The target was a thioredoxin from Pentapetalae.

Target sequence: MQKKKTAEEIQELVRGERTVPLILDFYATWCGPCILMAQELEMLAVEYERNAMIVKVDTDDEYEFARDMQVRGLPTLFFISPDPSKDAIRTEGLIPIEMMRDILNNDM

Starting antibody Fv, with the heavy and light chains each numbered sequentially: VH: QVQLQESGPGLVAPSQSLSITCTVSGFSLTYYIINWVRQPPGKGLEWLGMILSKGETYYNSALKSRLSISKDNSKSQVFLKMNSLHTDDTARYYCARQDFFRGFYWGQGTTLTVSS VL: DIVLTQSPASLSASVGETVTITCRASGNIYNQLAWYQQKQGKSPQLLVYSASKLADGVPSRFSGSGSGTQYSLKINSLQPEDFGSYYCQHDFGPPFTFGGGTKLEIK

Predicted starting complex, target first:
């Protein structure tokens, strides 16, 4: 699930063949709301154990990648379909788990 | 049904240590943050600290040197420990489940009196 | 650490009146503010979360508002059961500090 990955590892996941949605959680250790979002993502990860991949991106460690993805507020989530023809879905700030479920079930 | 129940010693002498147990039911500690809050008689609410689902802890900075929060997920218990008690630590102590950004769900609290 | 300054510290009002309690944060908390009611001898009860969202079962005479560093709780047409203490709290990251409280008493 929910291990921190480097930009190169994430780009391999996006380019590679996968059958489930990928969620990127851009965070920083100094970000208070990121603590709450990470807790919600742990609950989501249990629910979607075989049906989604959830990856954390430390924006201080991967600042160039965060810049290239135009991350300006934290937390920022990206929902990336296994279907390369579908656009990624981006959210900023705290979102409820119900919205995350809706995205995963209906837009991926 | 979600419940949180605090239990503690009731009365403790100054300079000794406090241990309060929060026993939860209706939900799993592996998925929820638990906060500790106290309220001296006739006074306001003071946040003491929290323990995340994976065990990371955060504390009120003024009290950090005297506080420890831990848990046992298999027993559905969270523990608050406080050392070097003063009479100013006399308060009602609450544990509360954090419901994301939707506030706290509170236990009933337990009273601690610190007196010689 | 975010400090919440609540005012007034105490307030006397009559049944049927409208009152407003304010909560000022020492820094931007991005609407991550809750309001609790506490009756004497009881645990706090959530009234409002995310600055303006009413908790389930809370009467519509309660409303929260504000943004940035300035937040308010308004109680329209006070009822006898509304007397007690009120606290604001932020959840913009630990520590999750409380305001000093407002004691609302019957006049």
């Amino acid at each position: 699930m929910q291990k921190k990955k480097t930009a190169e590892e994430i780009q391999e996941l996006v380019r590679g063949e996968r059958t489930v949605p990928l969620i990127l959680d851009f965070y920083a250790t100094w970000c208070g709301p990121c603590i709450l979002m990470a807790q919600e993502l742990e609950m989501l990860a249990v629910e979607y154990e075989r049906n989604a991949m959830i990856v954390k991106v430390d924006t201080d460690d991967e600042y160039e990648f965060a810049r290239d993805m135009q991350v300006r507020g934290l937390p920022t989530l990206f929902f990336i379909s296994p279907d390369p023809s579908k656009d990624a879905i981006r959210t900023e700030g705290l979102i409820p788990i119900e919205m995350m479920r809706d995205i995963l079930n209906n837009d991926m | 049904q979600v419940q949180l129940q605090e239990s503690g010693p009731g009365l403790v002498a100054p300079s000794q240590s406090l241990s309060i147990t929060c026993t939860v039911s209706g939900f799993s500690l592996t998925y929820y943050i638990i906060n500790w809050v106290r309220q001296p008689p006739g006074k306001g609410l003071e946040w003491l600290g929290m323990i995340l689902s994976k065990g990371e802890t955060y504390y009120n900075s003024a009290l950090k040197s005297r506080l420890s929060i831990s848990k046992d997920n298999s027993k559905s218990q969270v523990f608050l420990k406080m050392n070097s008690l003063h009479t100013d630590d006399t308060a009602r102590y609450y544990c509360a489940r954090q419901d994301f950004f939707r506030g706290f769900y509170w236990g009933q609290g337990t009273t601690l009196t610190v007196s010689s | 650490d975010i400090v919440l300054t609540q005012s007034p510290a105490s307030l006397s009002a009559s049944v049927g009146e409208t009152v407003t309690i304010t909560c000022r944060a020492s820094g931007n908390i991005y609407n991550q503010l809750a309001w609790y009611q506490q009756k004497q001898g009881k645990s706090p009860q959530l009234l409002v979360y995310s600055a303006s969202k009413l908790a389930d079962g809370v009467p519509s005479r309660f409303s929260g508002s504000g943004s940035g560093t300035q937040y308010s709780l308004k109680i329209n047409s006070l009822q006898p059961e509304d007397f007690g203490s009120y606290y604001c709290q932020h959840d913009f990251g630990p520590p999750f500090t409380f305001g000093g409280g407002t004691k609302l008493e019957i006049k």

Every structure and binding outcome here came from computer prediction, and none was measured in an experiment.

The first trial was heavy Y31H, in CDR-H1. The tyrosine lay against the target's M43 and V46 and made a backbone hydrogen bond to Q39. Modelled with the target, the variant seemed a weaker binder than the starting design. It could not be placed reliably, so there were no new contacts to inspect. Histidine is smaller and more polar than tyrosine, and it may have been a poorer cover for those two hydrophobic side chains.

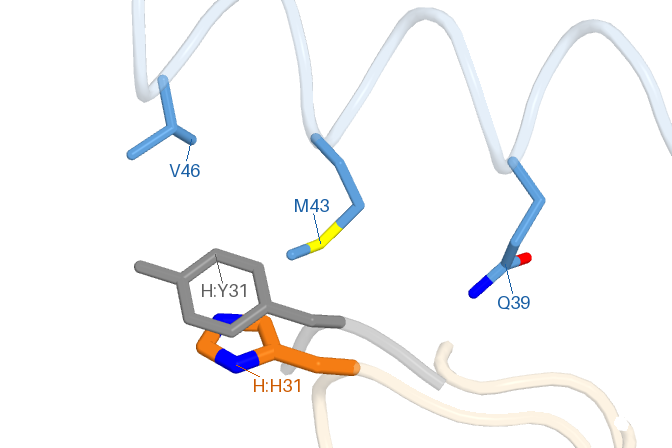
Heavy Y31H, with the old side chain in gray, the new one in orange and the target's Q39, M43 and V46 in blue. The close-ups each come from a single predicted structure, whose polar contacts are dashed; the text goes by what most predictions agree on, which may be fewer bonds.

Next came light Q32M, in CDR-L1, where the glutamine only grazed the target's P33, L36 and L94. Computed against the starting design, the mutation was negative for binding. The variant's position on the target was uncertain. Methionine might look suited to such hydrophobic neighbours, but it gives up the amide's hydrogen bonding, which could have mattered to the antibody's own loops.

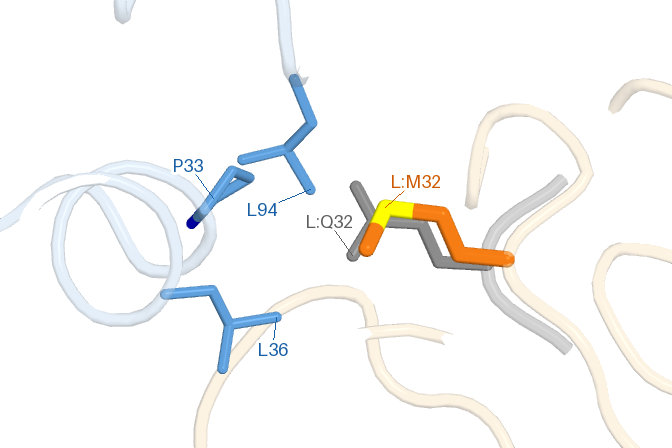
Light Q32M, shown with the target's P33, L36 and L94.

Light F96Y added a hydroxyl to a CDR-L3 phenylalanine that was in faint contact with the target's L36. Predicted binding moved sharply downward from the starting design, and no dependable arrangement of the complex emerged. This position usually lies near the junction of the heavy and light domains, so the hydroxyl may have been crowded or buried without a partner.

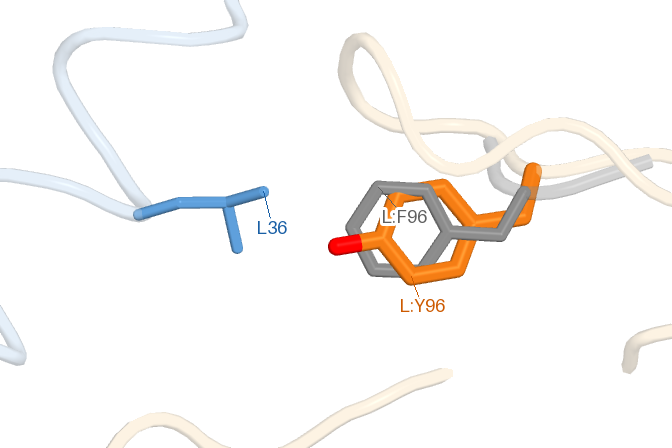
Light F96Y laid onto the earlier design's pose, beside the target's L36.

Heavy K54F replaced a CDR-H2 lysine that rested against the target's E42 and formed a salt bridge with it. Checked in silico, it looked like an upgrade, and it became the best design so far. The phenylalanine still touched E42 and also reached M1 and M43, while heavy Y31 lost its contact with V46. An exposed salt bridge is often worth little because water competes for both charges. A ring lying across methionines and the carbon stem of a glutamate probably offered more.

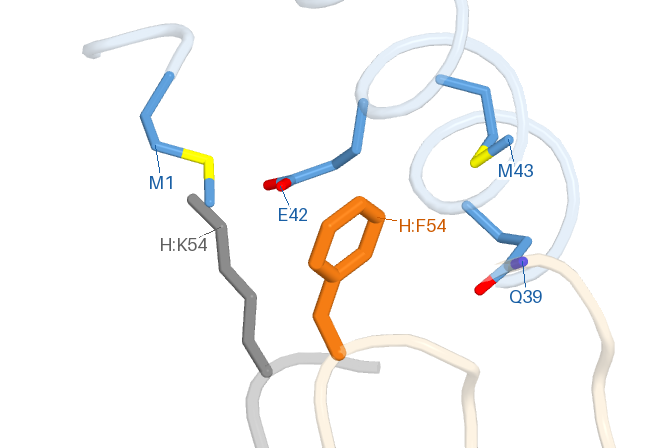
Heavy K54F, with the target's M1, Q39, E42 and M43.

With heavy F54 carried forward, the following trial was heavy I33T. This CDR-H1 isoleucine sat against the target's Q39. The mutation seemed to diminish predicted affinity greatly, and the model found no convincing way to seat the variant. Threonine keeps the branched shape but is shorter and polar, so the isoleucine's nonpolar bulk was probably needed for a close fit there.

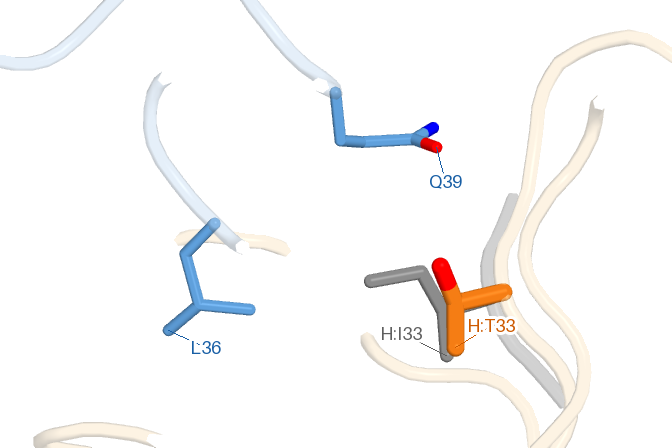
Heavy I33T laid onto the earlier design's pose, near the target's L36 and Q39.

Heavy R102T changed a CDR-H3 arginine that had formed a salt bridge with the target's E98 in the starting design, but had no consistent target contact in the K54F design. With threonine in place, predicted binding was weaker than for the best design so far. The threonine found no lasting partner either, although heavy F101 picked up the target's I95. The contacts did not explain the loss. Perhaps the arginine's charge helped near E98 even without a fixed bridge.

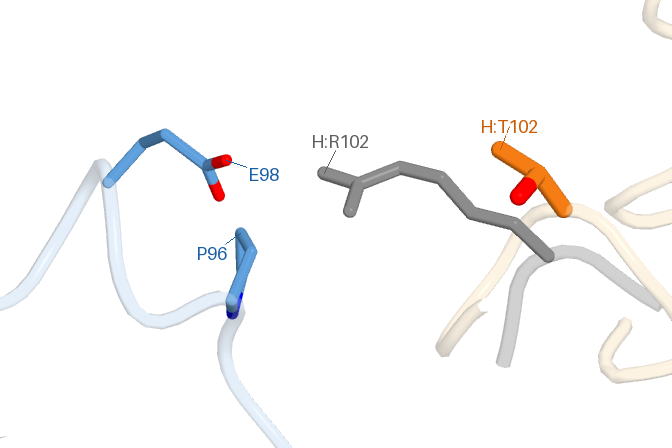
Heavy R102T, with the target's P96 and E98.

Heavy I33R returned to the isoleucine next to the target's Q39, this time with a long, charged side chain. The modelled variant appeared to be a much weaker binder than the K54F design, and its placement was unreliable. Arginine can hydrogen bond to glutamine in principle, but it needs room and pays heavily for leaving water. Together with the threonine result, this suggested a preference for a compact hydrophobic residue.

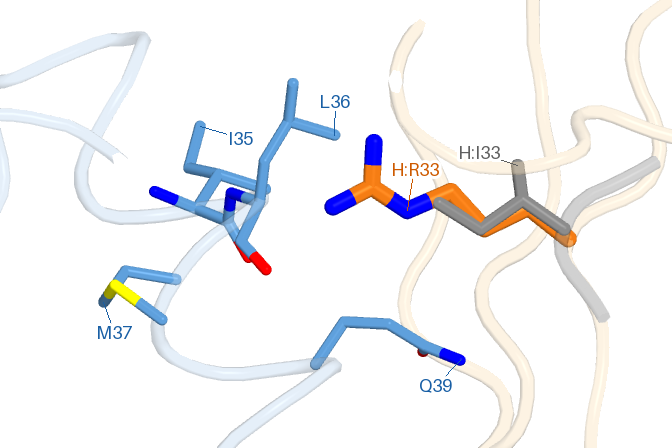
Heavy I33R laid onto the earlier design's pose, among the target's I35, L36, M37 and Q39.

Light P94Q altered a CDR-L3 proline that nestled against the target's G32 and I35. Compared with the best design so far, the computed outcome was strongly negative for binding. No trustworthy complex was obtained. Proline restrains the backbone and presents a small nonpolar surface, and a flexible, polar glutamine would likely have supplied neither property.

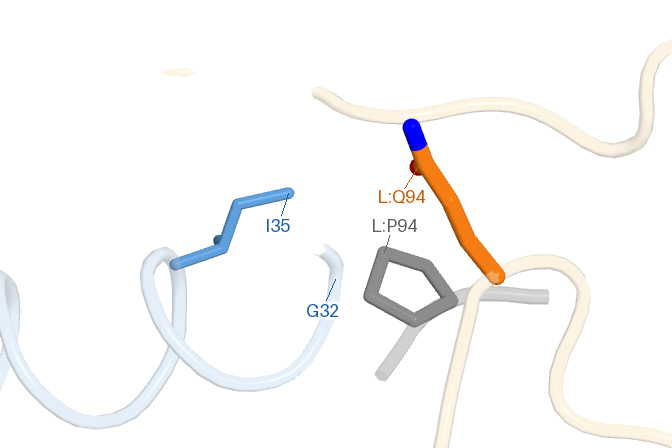
Light P94Q laid onto the earlier design's pose, next to the target's G32 and I35.

Light Q32V revisited the CDR-L1 glutamine, which in the K54F design just brushed the target's L36 and L94. According to the model, binding fell steeply relative to that design, and the variant had no well-defined position on the target. Both hydrophobic replacements had now lost ground. The glutamine's slight contacts could not account for that, though a role for its amide in organizing nearby loops would fit both results.

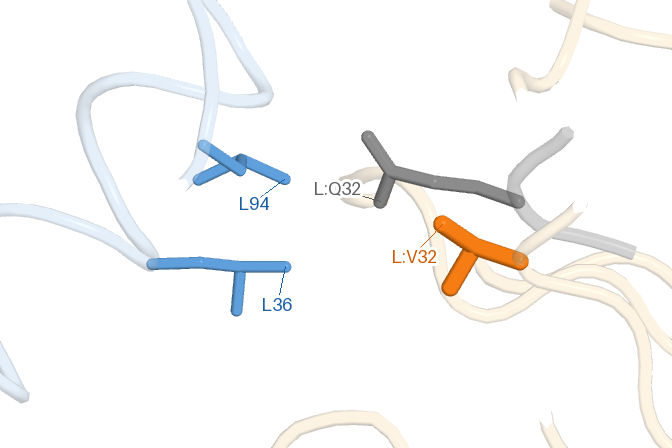
Light Q32V, with the target's L36 and L94.

Light P94L put a hydrophobic side chain in place of the proline touching the target's G32 and I35. In silico, this looked like a major downgrade from the best design so far. The model could not settle on a bound arrangement. Since leucine and glutamine both fared badly, hydrophobicity alone was evidently insufficient. The proline's compact ring, or its hold on the loop's shape, was the likelier requirement.

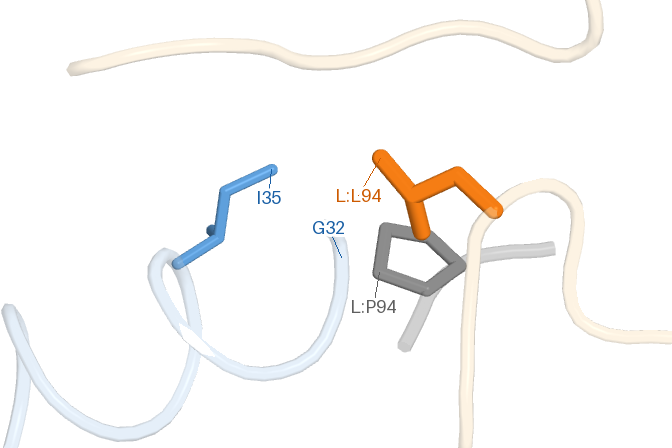
Light P94L, with the target's G32 and I35.

Heavy Y58H swapped the ring of a CDR-H2 tyrosine that leaned on the target's I35. The mutation seemed to leave predicted affinity about where it was, so the K54F design stayed the best so far. Histidine kept the contact with I35. Apparently a smaller flat ring could do the same job, and the tyrosine hydroxyl contributed little.

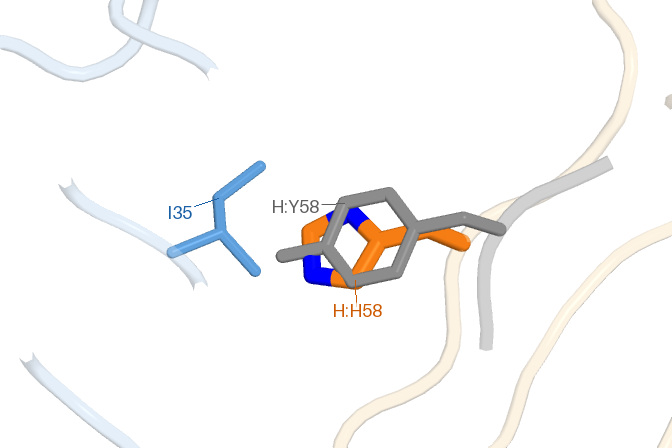
Heavy Y58H, beside the target's I35.

Heavy R102L put a nonpolar residue in place of the CDR-H3 arginine, which still lacked a stable partner on the target. With leucine there, binding was predicted to be far weaker than for the best design so far, and the docking became uncertain. Both uncharged substitutes had done worse than arginine. That was consistent with a useful attraction to E98, although an effect on the loop's conformation was also possible.

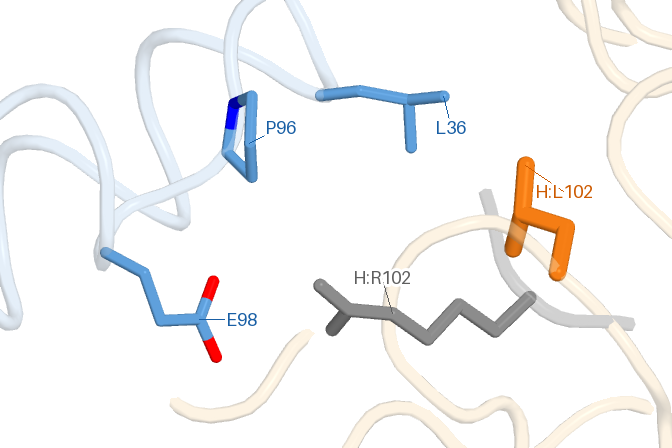
Heavy R102L laid onto the earlier design's pose, near the target's L36, P96 and E98.

Heavy F101L changed the neighbouring CDR-H3 residue, a phenylalanine that lay against the target's P96. In the modelled complex, the variant appeared to be a much stronger binder, and it became the best design so far. The leucine contacted the target's L94 instead of P96. The site remained hydrophobic, so the gain probably came from fit, with a smaller side chain letting CDR-H3 settle more comfortably against this target loop.

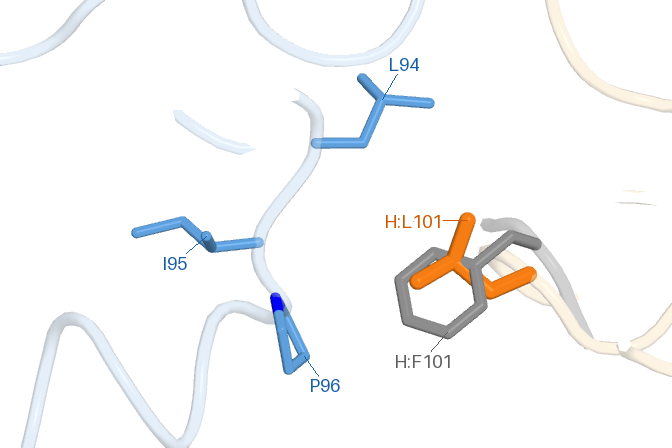
Heavy F101L, with the target's L94, I95 and P96.

On the design carrying heavy F54 and L101, the next trial was heavy L52T. This CDR-H2 leucine was in contact with the target's I35. Computed against that design, the change was unfavorable for binding. The threonine no longer reached I35 and only skimmed Q39. Losing a hydrophobic contact with I35, with little in return, was the likely cost.

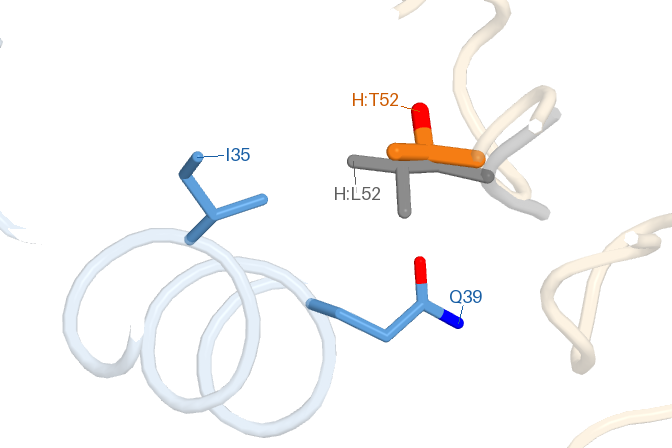
Heavy L52T, with the target's I35 and Q39.

Heavy L101V shortened the CDR-H3 leucine that rested on the target's L94. Predicted binding moved upward from the best design so far, and the valine was kept. It made only light contact with L36 and L94, but heavy R102 regained its salt bridge with E98. Meanwhile, light P94 lost contact with the target's G32, and light F96 with L36. Each reduction in size at position 101 had helped, which suggested that leaving room for the loop to adjust mattered more than this residue's own contacts.

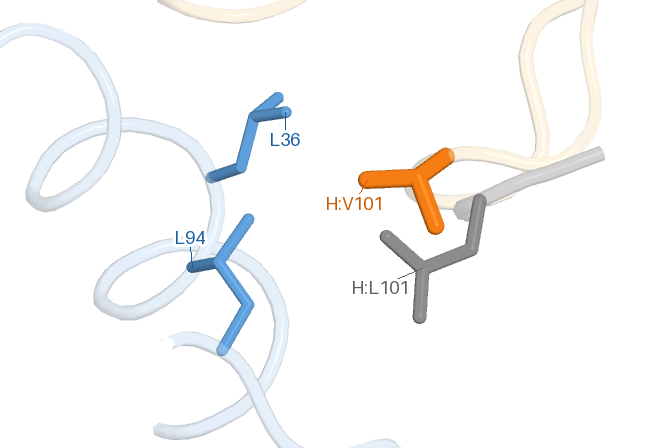
Heavy L101V, with the target's L36 and L94.

The best design overall differed from the start by heavy K54F and heavy F101V, the latter reached by way of leucine. It was predicted to bind far better than the starting design, and its interface was modelled with confidence.

Final design: VH: QVQLQESGPGLVAPSQSLSITCTVSGFSLTYYIINWVRQPPGKGLEWLGMILSFGETYYNSALKSRLSISKDNSKSQVFLKMNSLHTDDTARYYCARQDFVRGFYWGQGTTLTVSS VL: DIVLTQSPASLSASVGETVTITCRASGNIYNQLAWYQQKQGKSPQLLVYSASKLADGVPSRFSGSGSGTQYSLKINSLQPEDFGSYYCQHDFGPPFTFGGGTKLEIK

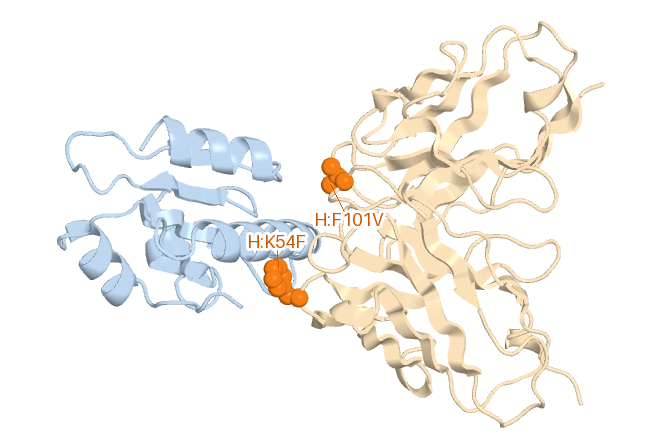
The whole final complex, with the target in pale blue, the antibody in pale orange and the side chains that differ from the start as orange spheres.

For this target, the predictions favored mostly nonpolar coverage of the helical stretch from P33 to M43 and the loop from L94 to P96. Heavy F100 spanned both, touching L36, E40, L94, I95 and P96, and heavy S53 hydrogen bonded to Q39, though neither antibody residue was varied. The target's I35 was best served by leucine at heavy 52, proline at light 94 and a ring at heavy 58, where tyrosine and histidine did about equally well. Light F92, also untested, covered P33. Isoleucine was favored at heavy 33 against Q39, tyrosine at heavy 31 against M43, and phenylalanine over lysine at heavy 54 against E42.

In CDR-H3, the predictions favored a small aliphatic residue at heavy 101, followed by arginine at heavy 102 facing the target's E98. They argued against removing that charge, putting polar residues at heavy 33 or 52, replacing light P94, making light Q32 hydrophobic, or adding a hydroxyl to light F96. Several of those residues had little direct contact with the target, so a sparse contact was a poor sign that a position was free to change.